**Scientist:** The target is a jacalin-type lectin domain-containing protein from rice (Oryza): SHEAGFNKIGPWGGNGGIEYVMETVPHHLESITIYSSVVVDSLEFSYSEVNGDNHTSGPWGSASSESSQTIRLGSHDFLREVSGTVGPFNSMPNVITSLKFFTRRGITYGPFGKGGGTPFKVDPLEYSSNIVGFFGRAEQCLETFGIYIRKF

The starting design is a 67-residue minibinder: MTREEVIAFNERQLERLDVEKAALQQALKQARGRDDARAMEVAGQIYAVDRAAMGYFNRYVEYERMQ

Folding the sequences together gives this model.
């Protein structure tokens, strides 16, 4: 059953901000919109259910930054790698200071944010899985970042 | 086949699978709430299409590495 293969990786970051989780069982990650400056300011994404119905989550954090970019995945494309860094910003000891996305079609997006701190990296093939969504915490910026995966 | 020909072939297969998946997703919408056995069968076919696409992505990545 596809339900038995649904798992979380992470999270990374701090404990501040508002908690965000997905409300619908995802099938395919469709797009990611990142707003960034010195750090990752907000995360927004869209995903589809197995029947093709689309949903949008976010923006988590502040979408007031001057810099944004939207990553669109094709109907059979998936993230091959997600990486980032966790470090201090303002009075917060641990926020997401950067994110970078690498697709299975070989395209790199990012890094978003100037980085600094402790790196993390996820290769979903190590779990025989696809990345299908995210969870996290945010308020002024993205403070905590986690990944939902589903086995092939 | 040349490297370029293998890549083009894989892309054509992924495009074909995209069309097949869209048709299956439409069929799933028609079956859900009306014919549960059919809906389960079609959902299974969608996951099978995803697994087939993974095979072509893995070959794509392997050929990119061979340069």
């Amino acid at each position: 059953s596809h339900e038995a293969g649904f798992n979380k990786i992470g999270p990374w970051g701090g404990n501040g901000g508002i908690e965000y989780v997905m409300e619908t069982v995802p099938h395919h990650l469709e797009s990611i919109t990142i707003y960034s400056s010195v750090v990752v300011d907000s995360l927004e994404f869209s995903y589809s259910e197995v029947n093709g119905d689309n949903h949008t989550s976010g923006p988590w954090g502040s979408a007031s930054s001057e810099s944004s970019q939207t990553i669109r995945l094709g109907s059979h494309d998936f993230l091959r790698e997600v990486s980032g860094t966790v470090g201090p910003f303002n009075s917060m000891p641990n926020v997401i200071t950067s994110l970078k996305f690498f697709t299975r079609r070989g395209i790199t997006y990012g890094p978003f944010g100037k980085g600094g701190g402790t790196p993390f990296k996820v290769d979903p093939l190590e779990y025989s899985s696809n990345i299908v969504g995210f969870f996290g915490r945010a308020e002024q910026c993205l403070e905590t970042f986690g990944i939902y995966i589903r086995k092939f | 086949m040349t490297r370029e020909e293998v890549i083009a072939f894989n892309e054509r297969q992924l495009e074909r699978l995209d069309v097949e998946k869209a048709a299956l997703q439409q069929a799933l919408k028609q079956a859900r709430g009306r014919d549960d056995a059919r809906a389960m069968e079609v959902a299974g076919q969608i996951y099978a299409v995803d697994r087939a696409a993974m095979g072509y992505f893995n070959r794509y990545v392997e050929y990119e590495r061979m340069q």

Where does it sit?

**Colleague:** Its two helices lie across target loops carrying Val50 and Asn51, Ser75 to Asp77, Arg104 and Arg105, and Phe152, and reach strand residues His27, Asp53 and Arg150. Every structure and binding outcome here is computed rather than measured.

**Scientist:** Binder Phe57, in helix 2, rests against target Asp77, Arg104 and Arg105. After F57R, how well is the mutant predicted to bind?

**Colleague:** Probably less well than before, and it has no reliable pose. Arginine likely loses the ring's packing while bringing positive charge toward two target arginines.

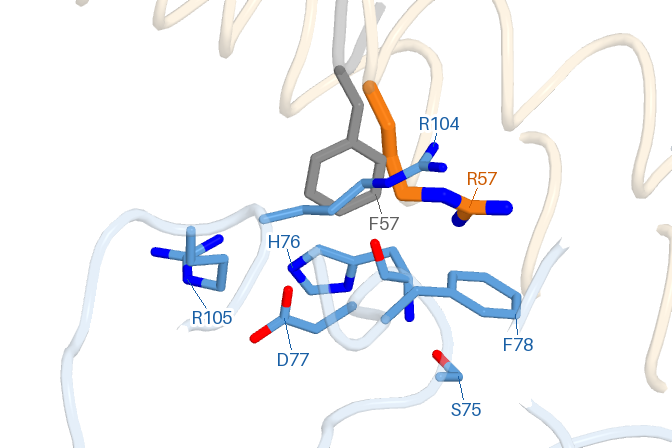
F57R near target Asp77, Arg104 and Arg105, with the old side chain gray, the new one orange and target residues blue. Only one of the repeated predictions is pictured each time, with dashes for its possible hydrogen bonds; the text goes by what most predictions agree on, which may be fewer bonds.

**Scientist:** Binder Lys21 hydrogen-bonds to target His27, and binder Met54 touches target Phe152. Do K21R and M54K improve predicted binding?

**Colleague:** No, it gets worse, and the placement is uncertain. Arginine may distort the hydrogen bond, or lysine may suit the aromatic neighbor less than methionine does.

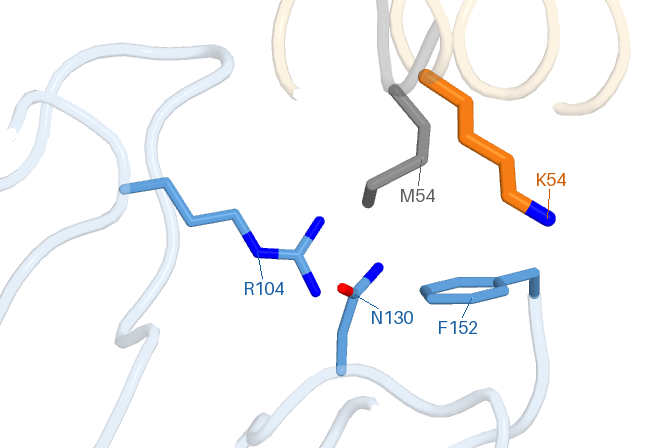
M54K laid onto the earlier pose, with target Arg104, Asn130 and Phe152.

**Scientist:** Binder Leu14 lies against target His76, and binder Phe57 against those arginines. Is the L14F, F57Y mutant predicted to be the better binder?

**Colleague:** No, predicted comparable. Binder Phe14 touches target His76 and Arg104. Binder Tyr57 meets target Phe78, Arg80, Arg104 and Leu125, hydrogen-bonding to Arg80, and binder Asp50 gains a salt bridge to target Arg150. These rings seem tolerated, but the starting design stays.

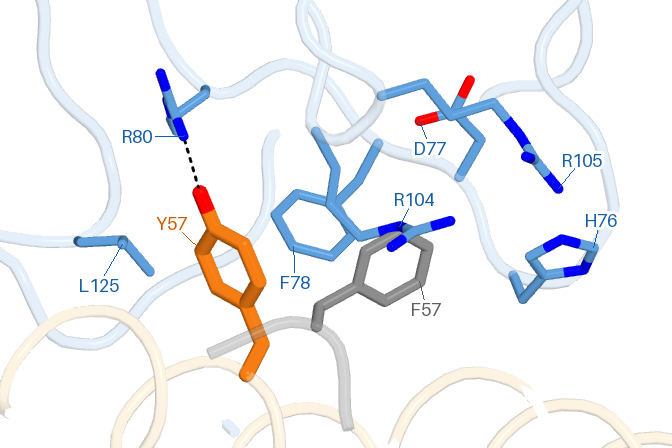
F57Y with target Phe78, Arg80, Arg104 and Leu125.

**Scientist:** The binder's Ile46 contacts target Val50, its Val61 grazes target Arg104, and its Arg65 sits near target Arg80. Should I expect I46Y, V61E and R65D to leave binding intact, or change it?

**Colleague:** Expect a change for the worse, with no dependable pose. The acids look complementary to the arginines, so tyrosine may be too bulky beside Val50, but the three effects can't be separated.

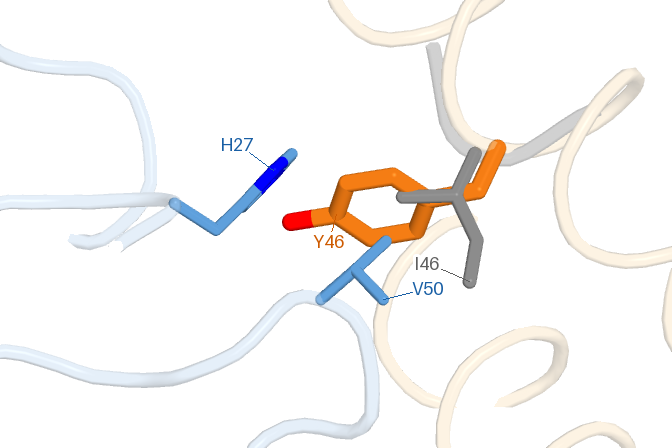
I46Y laid onto the earlier pose, with target His27 and Val50.

**Scientist:** Binder Glu11 forms a salt bridge with target Arg105, and binder Leu28 covers target Val50 and Asn51. How does predicted binding fare after E11R and L28K?

**Colleague:** Probably worse, and the new contacts can't be trusted. One mutation could turn attraction into repulsion, while the other puts a charge beside a nonpolar valine.

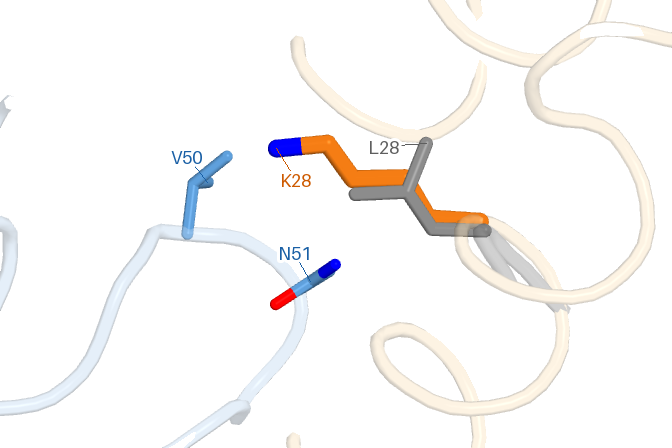
L28K laid onto the earlier pose, with target Val50 and Asn51.

**Scientist:** Binder Lys29 leans on target Asn51 and pairs with target Asp53. Does K29H help?

**Colleague:** No, predicted binding falls, and no clear pose emerges. Histidine is shorter and mostly neutral, so it probably can't sustain the salt bridge.

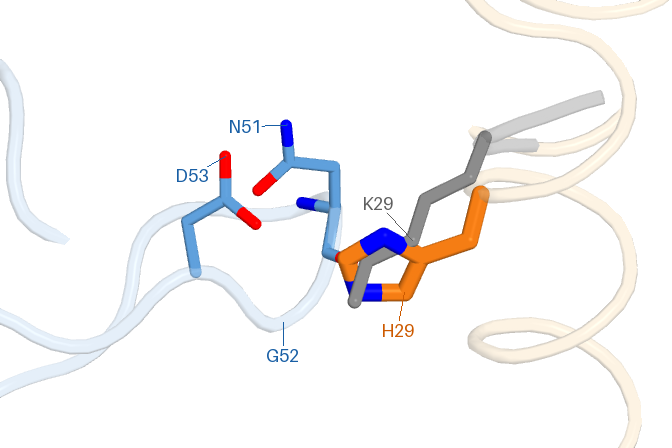
K29H with target Asn51, Gly52 and Asp53.

**Scientist:** Binder Ala43, in helix 2, makes no consistent target contact. Is A43L predicted to be the better binder?

**Colleague:** Yes, predicted better. Leu43 reaches target Val50, plausibly extending the hydrophobic cover given by binder Leu28 and Ile46. Binder Asp18 also gains packing against target Ser75, and binder Tyr60 against target Arg105. This becomes the best design so far.

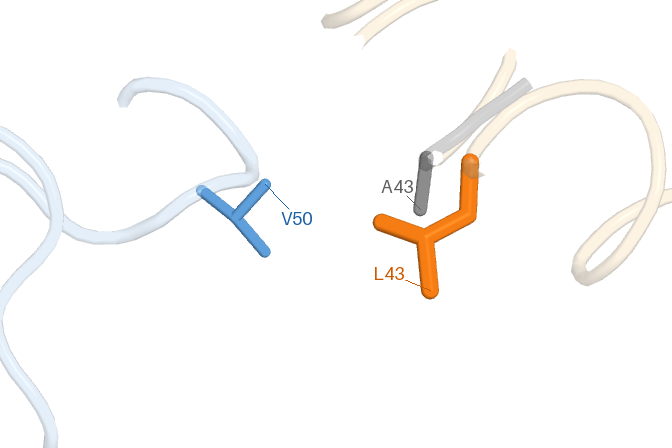
A43L with target Val50.

**Scientist:** There, binder Leu28 covers target Val50 and Asn51, while binder Phe57 meets target His76, Asp77, Arg104 and Arg105. Should I expect L28E and F57H to change binding?

**Colleague:** Yes, the prediction worsens, and the binder shifts. Its Glu28 only brushes Asn51, and its His57 moves to target Phe152. Binder Glu11 trades target Arg105 for Arg104, and binder Arg32 pairs with target Asp53. Those new salt bridges apparently can't make up for the lost packing.

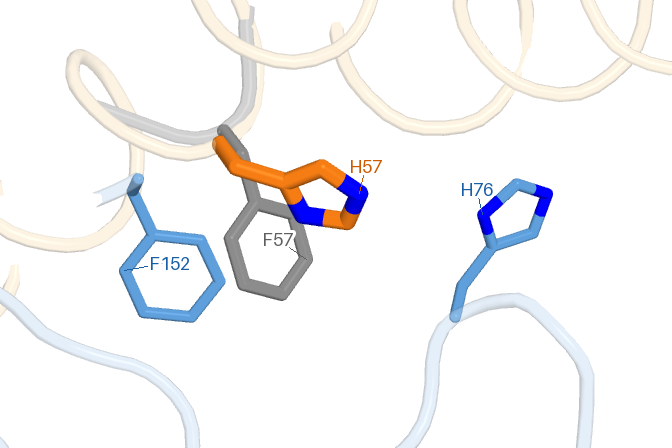
F57H with target His76 and Phe152, the old binder laid onto the new pose.

**Scientist:** Binder Asn58 hydrogen-bonds to target Arg104, while binder Arg59 has no regular partner on the target. What is predicted after N58D and R59E?

**Colleague:** Probably better binding, so both are kept. Asp58 makes a salt bridge with Arg104, and Glu59 stays off the interface. The bridge is a plausible cause, though the more negative helix could also help.

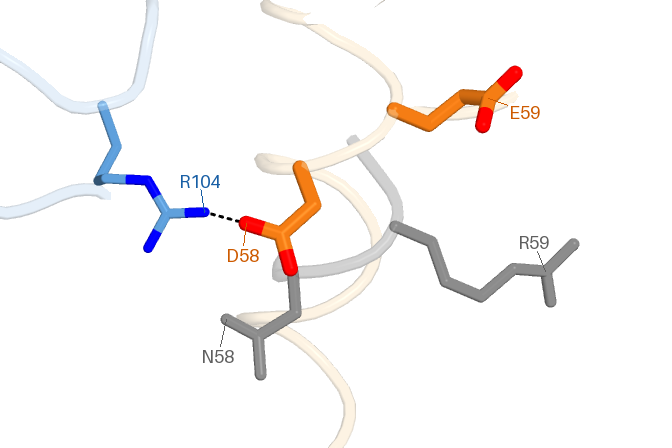
N58D and R59E with target Arg104.

**Scientist:** Binder Asp50, in helix 2, hydrogen-bonds to target His27. Does D50I improve things?

**Colleague:** No, predicted binding is far worse, with no credible pose. Isoleucine's side chain can't hydrogen-bond, and probably leaves that histidine facing nonpolar bulk.

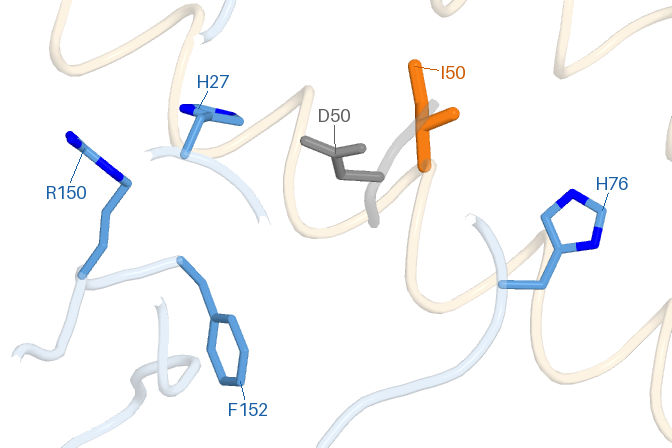
D50I with target His27, His76, Arg150 and Phe152.

**Scientist:** Arg32, in the binder's loop, grazes target Val50, and binder Glu62 has no lasting target contact. Is the R32Q, E62K mutant predicted to bind better?

**Colleague:** Yes, and both carry forward. Gln32 merely brushes target Asn51 and Lys62 stays free, but the pose shifts. Target Arg105 leaves binder Glu11 for a salt bridge with binder Glu64 and packing with binder Val61. Binder Asp18 loses packing with target Ser75 and a backbone hydrogen bond with target His76. The mutated residues' own contacts don't explain the gain.

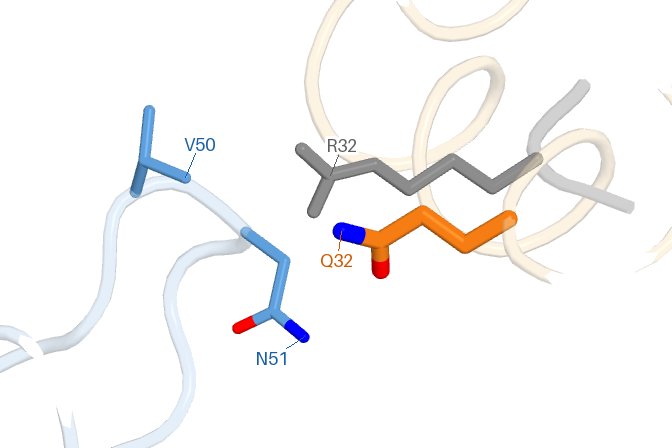
R32Q with target Val50 and Asn51.

**Scientist:** Binder Phe57 still sits among target His76, Asp77, Arg104 and Arg105, with binder Asp58 paired to Arg104. Should I expect F57K and D58N to leave binding intact?

**Colleague:** No, expect a large loss. The binder moves, its Lys57 meeting target Phe78 and its Asn58 skimming target Leu125, while its Val61 and Glu64 release target Arg105. Losing both ring and acid likely unseats it from the arginine loop.

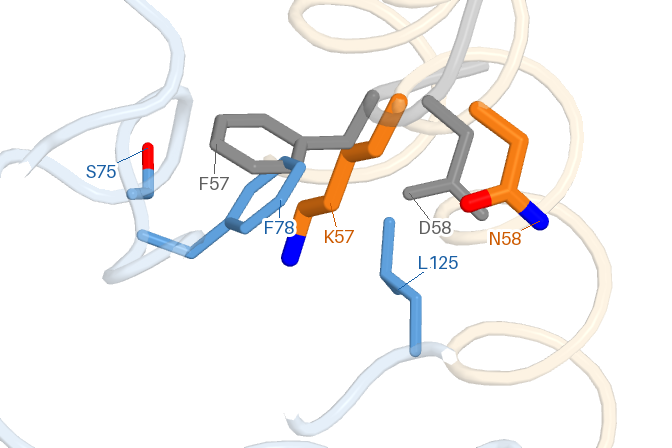
F57K and D58N with target Ser75, Phe78 and Leu125, the old binder laid onto the new pose.

**Scientist:** Binder Gln30 makes no steady contact with the target, and binder Arg65 hydrogen-bonds to target Arg105's backbone. How well is the Q30E, R65N mutant predicted to bind?

**Colleague:** Probably about as well as the best design so far, so neither is kept. Glu30 stays clear and Asn65 only grazes Arg105, suggesting that the hydrogen bond contributes little.

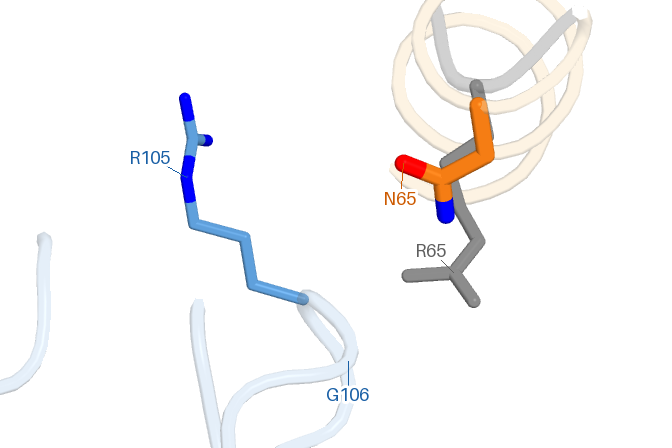
R65N with target Arg105 and Gly106.

**Scientist:** Binder Lys21 hydrogen-bonds to target His27, and binder Phe57 spans the target's His76 and Arg104 loops. Do K21D and F57M help?

**Colleague:** No, predicted binding drops sharply, and the binder can't be placed reliably. Aspartate may be too short to reach His27, and methionine lacks a flat ring. Either could be responsible.

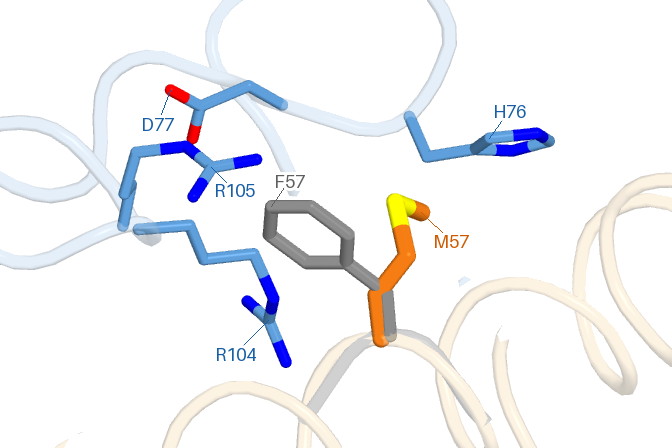
F57M laid onto the earlier pose, with target His76, Asp77, Arg104 and Arg105.

**Scientist:** Back to binder Arg65 and its bond to target Arg105's backbone. Is R65N alone predicted to be better?

**Colleague:** No, predicted comparable, and it isn't adopted. Asn65 again makes only glancing contact with Arg105, which supports the idea that this bond is dispensable.

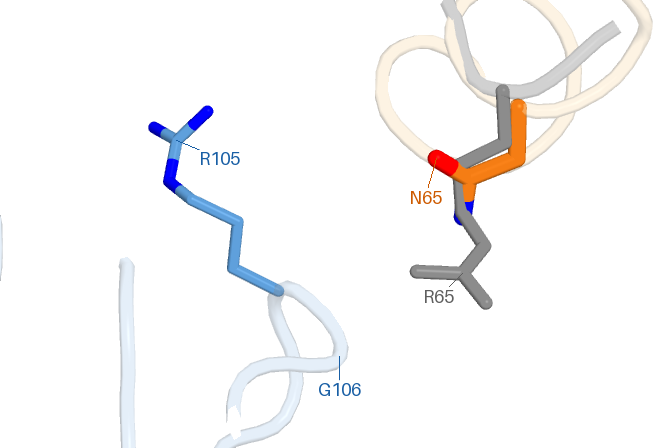
R65N beside target Arg105 and Gly106.

**Scientist:** Binder Gln13 is off the interface, binder Tyr60 skims target Arg105, and binder Arg65 bonds to that residue's backbone. Should I expect Q13E, Y60K and R65N to change binding?

**Colleague:** Expect a change for the better, so all three are kept. Glu13 has no consistent target contact, Asn65 brushes Arg105, and Lys60 sits near that same positive charge, which would normally be unfavorable. These contacts don't explain the gain. Since R65N alone was neutral, Q13E, Y60K or the combination presumably matters.

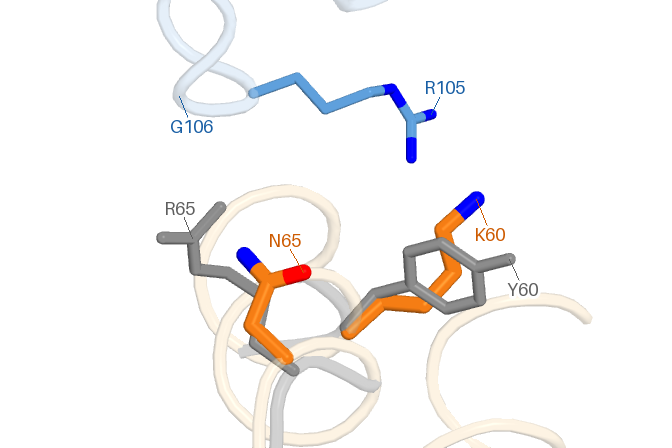
R65N and Y60K with target Arg105 and Gly106.

**Scientist:** Which design is best overall?

**Colleague:** That last mutant, carrying Q13E, R32Q, A43L, N58D, R59E, Y60K, E62K and R65N. It is predicted to bind far better than the start, with a confidently modelled interface. Its sequence is: MTREEVIAFNERELERLDVEKAALQQALKQAQGRDDARAMEVLGQIYAVDRAAMGYFDEKVKYENMQ

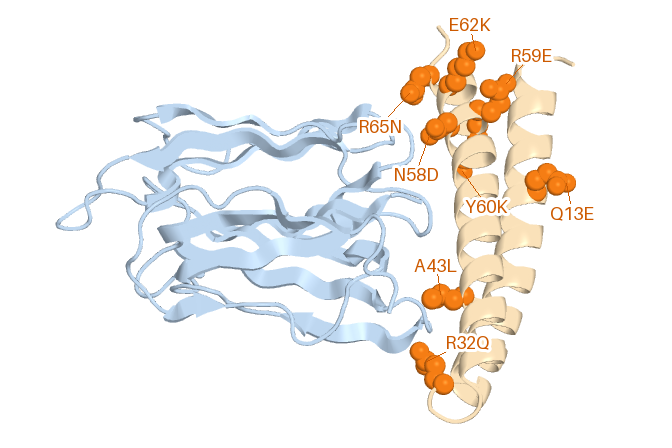
The final complex, with the target pale blue, the binder pale orange and side chains that differ from the start as orange spheres.

**Scientist:** So what does this target want from a binder?

**Colleague:** The predictions favor aliphatic side chains at binder positions 28, 43 and 46 around target Val50, with binder Lys29 reaching target Asp53. They favor hydrogen-bonding partners for target His27, namely binder Asp50 and probably Lys21. Binder Leu14 covers target His76, and binder Met54 covers target Phe152. At target Arg104 and Arg105, the favored binder offers phenylalanine at 57, with tyrosine apparently tolerated, and acids at 58 and 64.

They argue against a nonpolar replacement for binder Asp50, losing binder Lys29's salt bridge, charges at binder positions 28, 54 or 57, and histidine or methionine at 57. Single mutations support the lessons at 29, 43, 50 and, for arginine, 57. The rest come from combined mutations or modelled contacts and are less certain.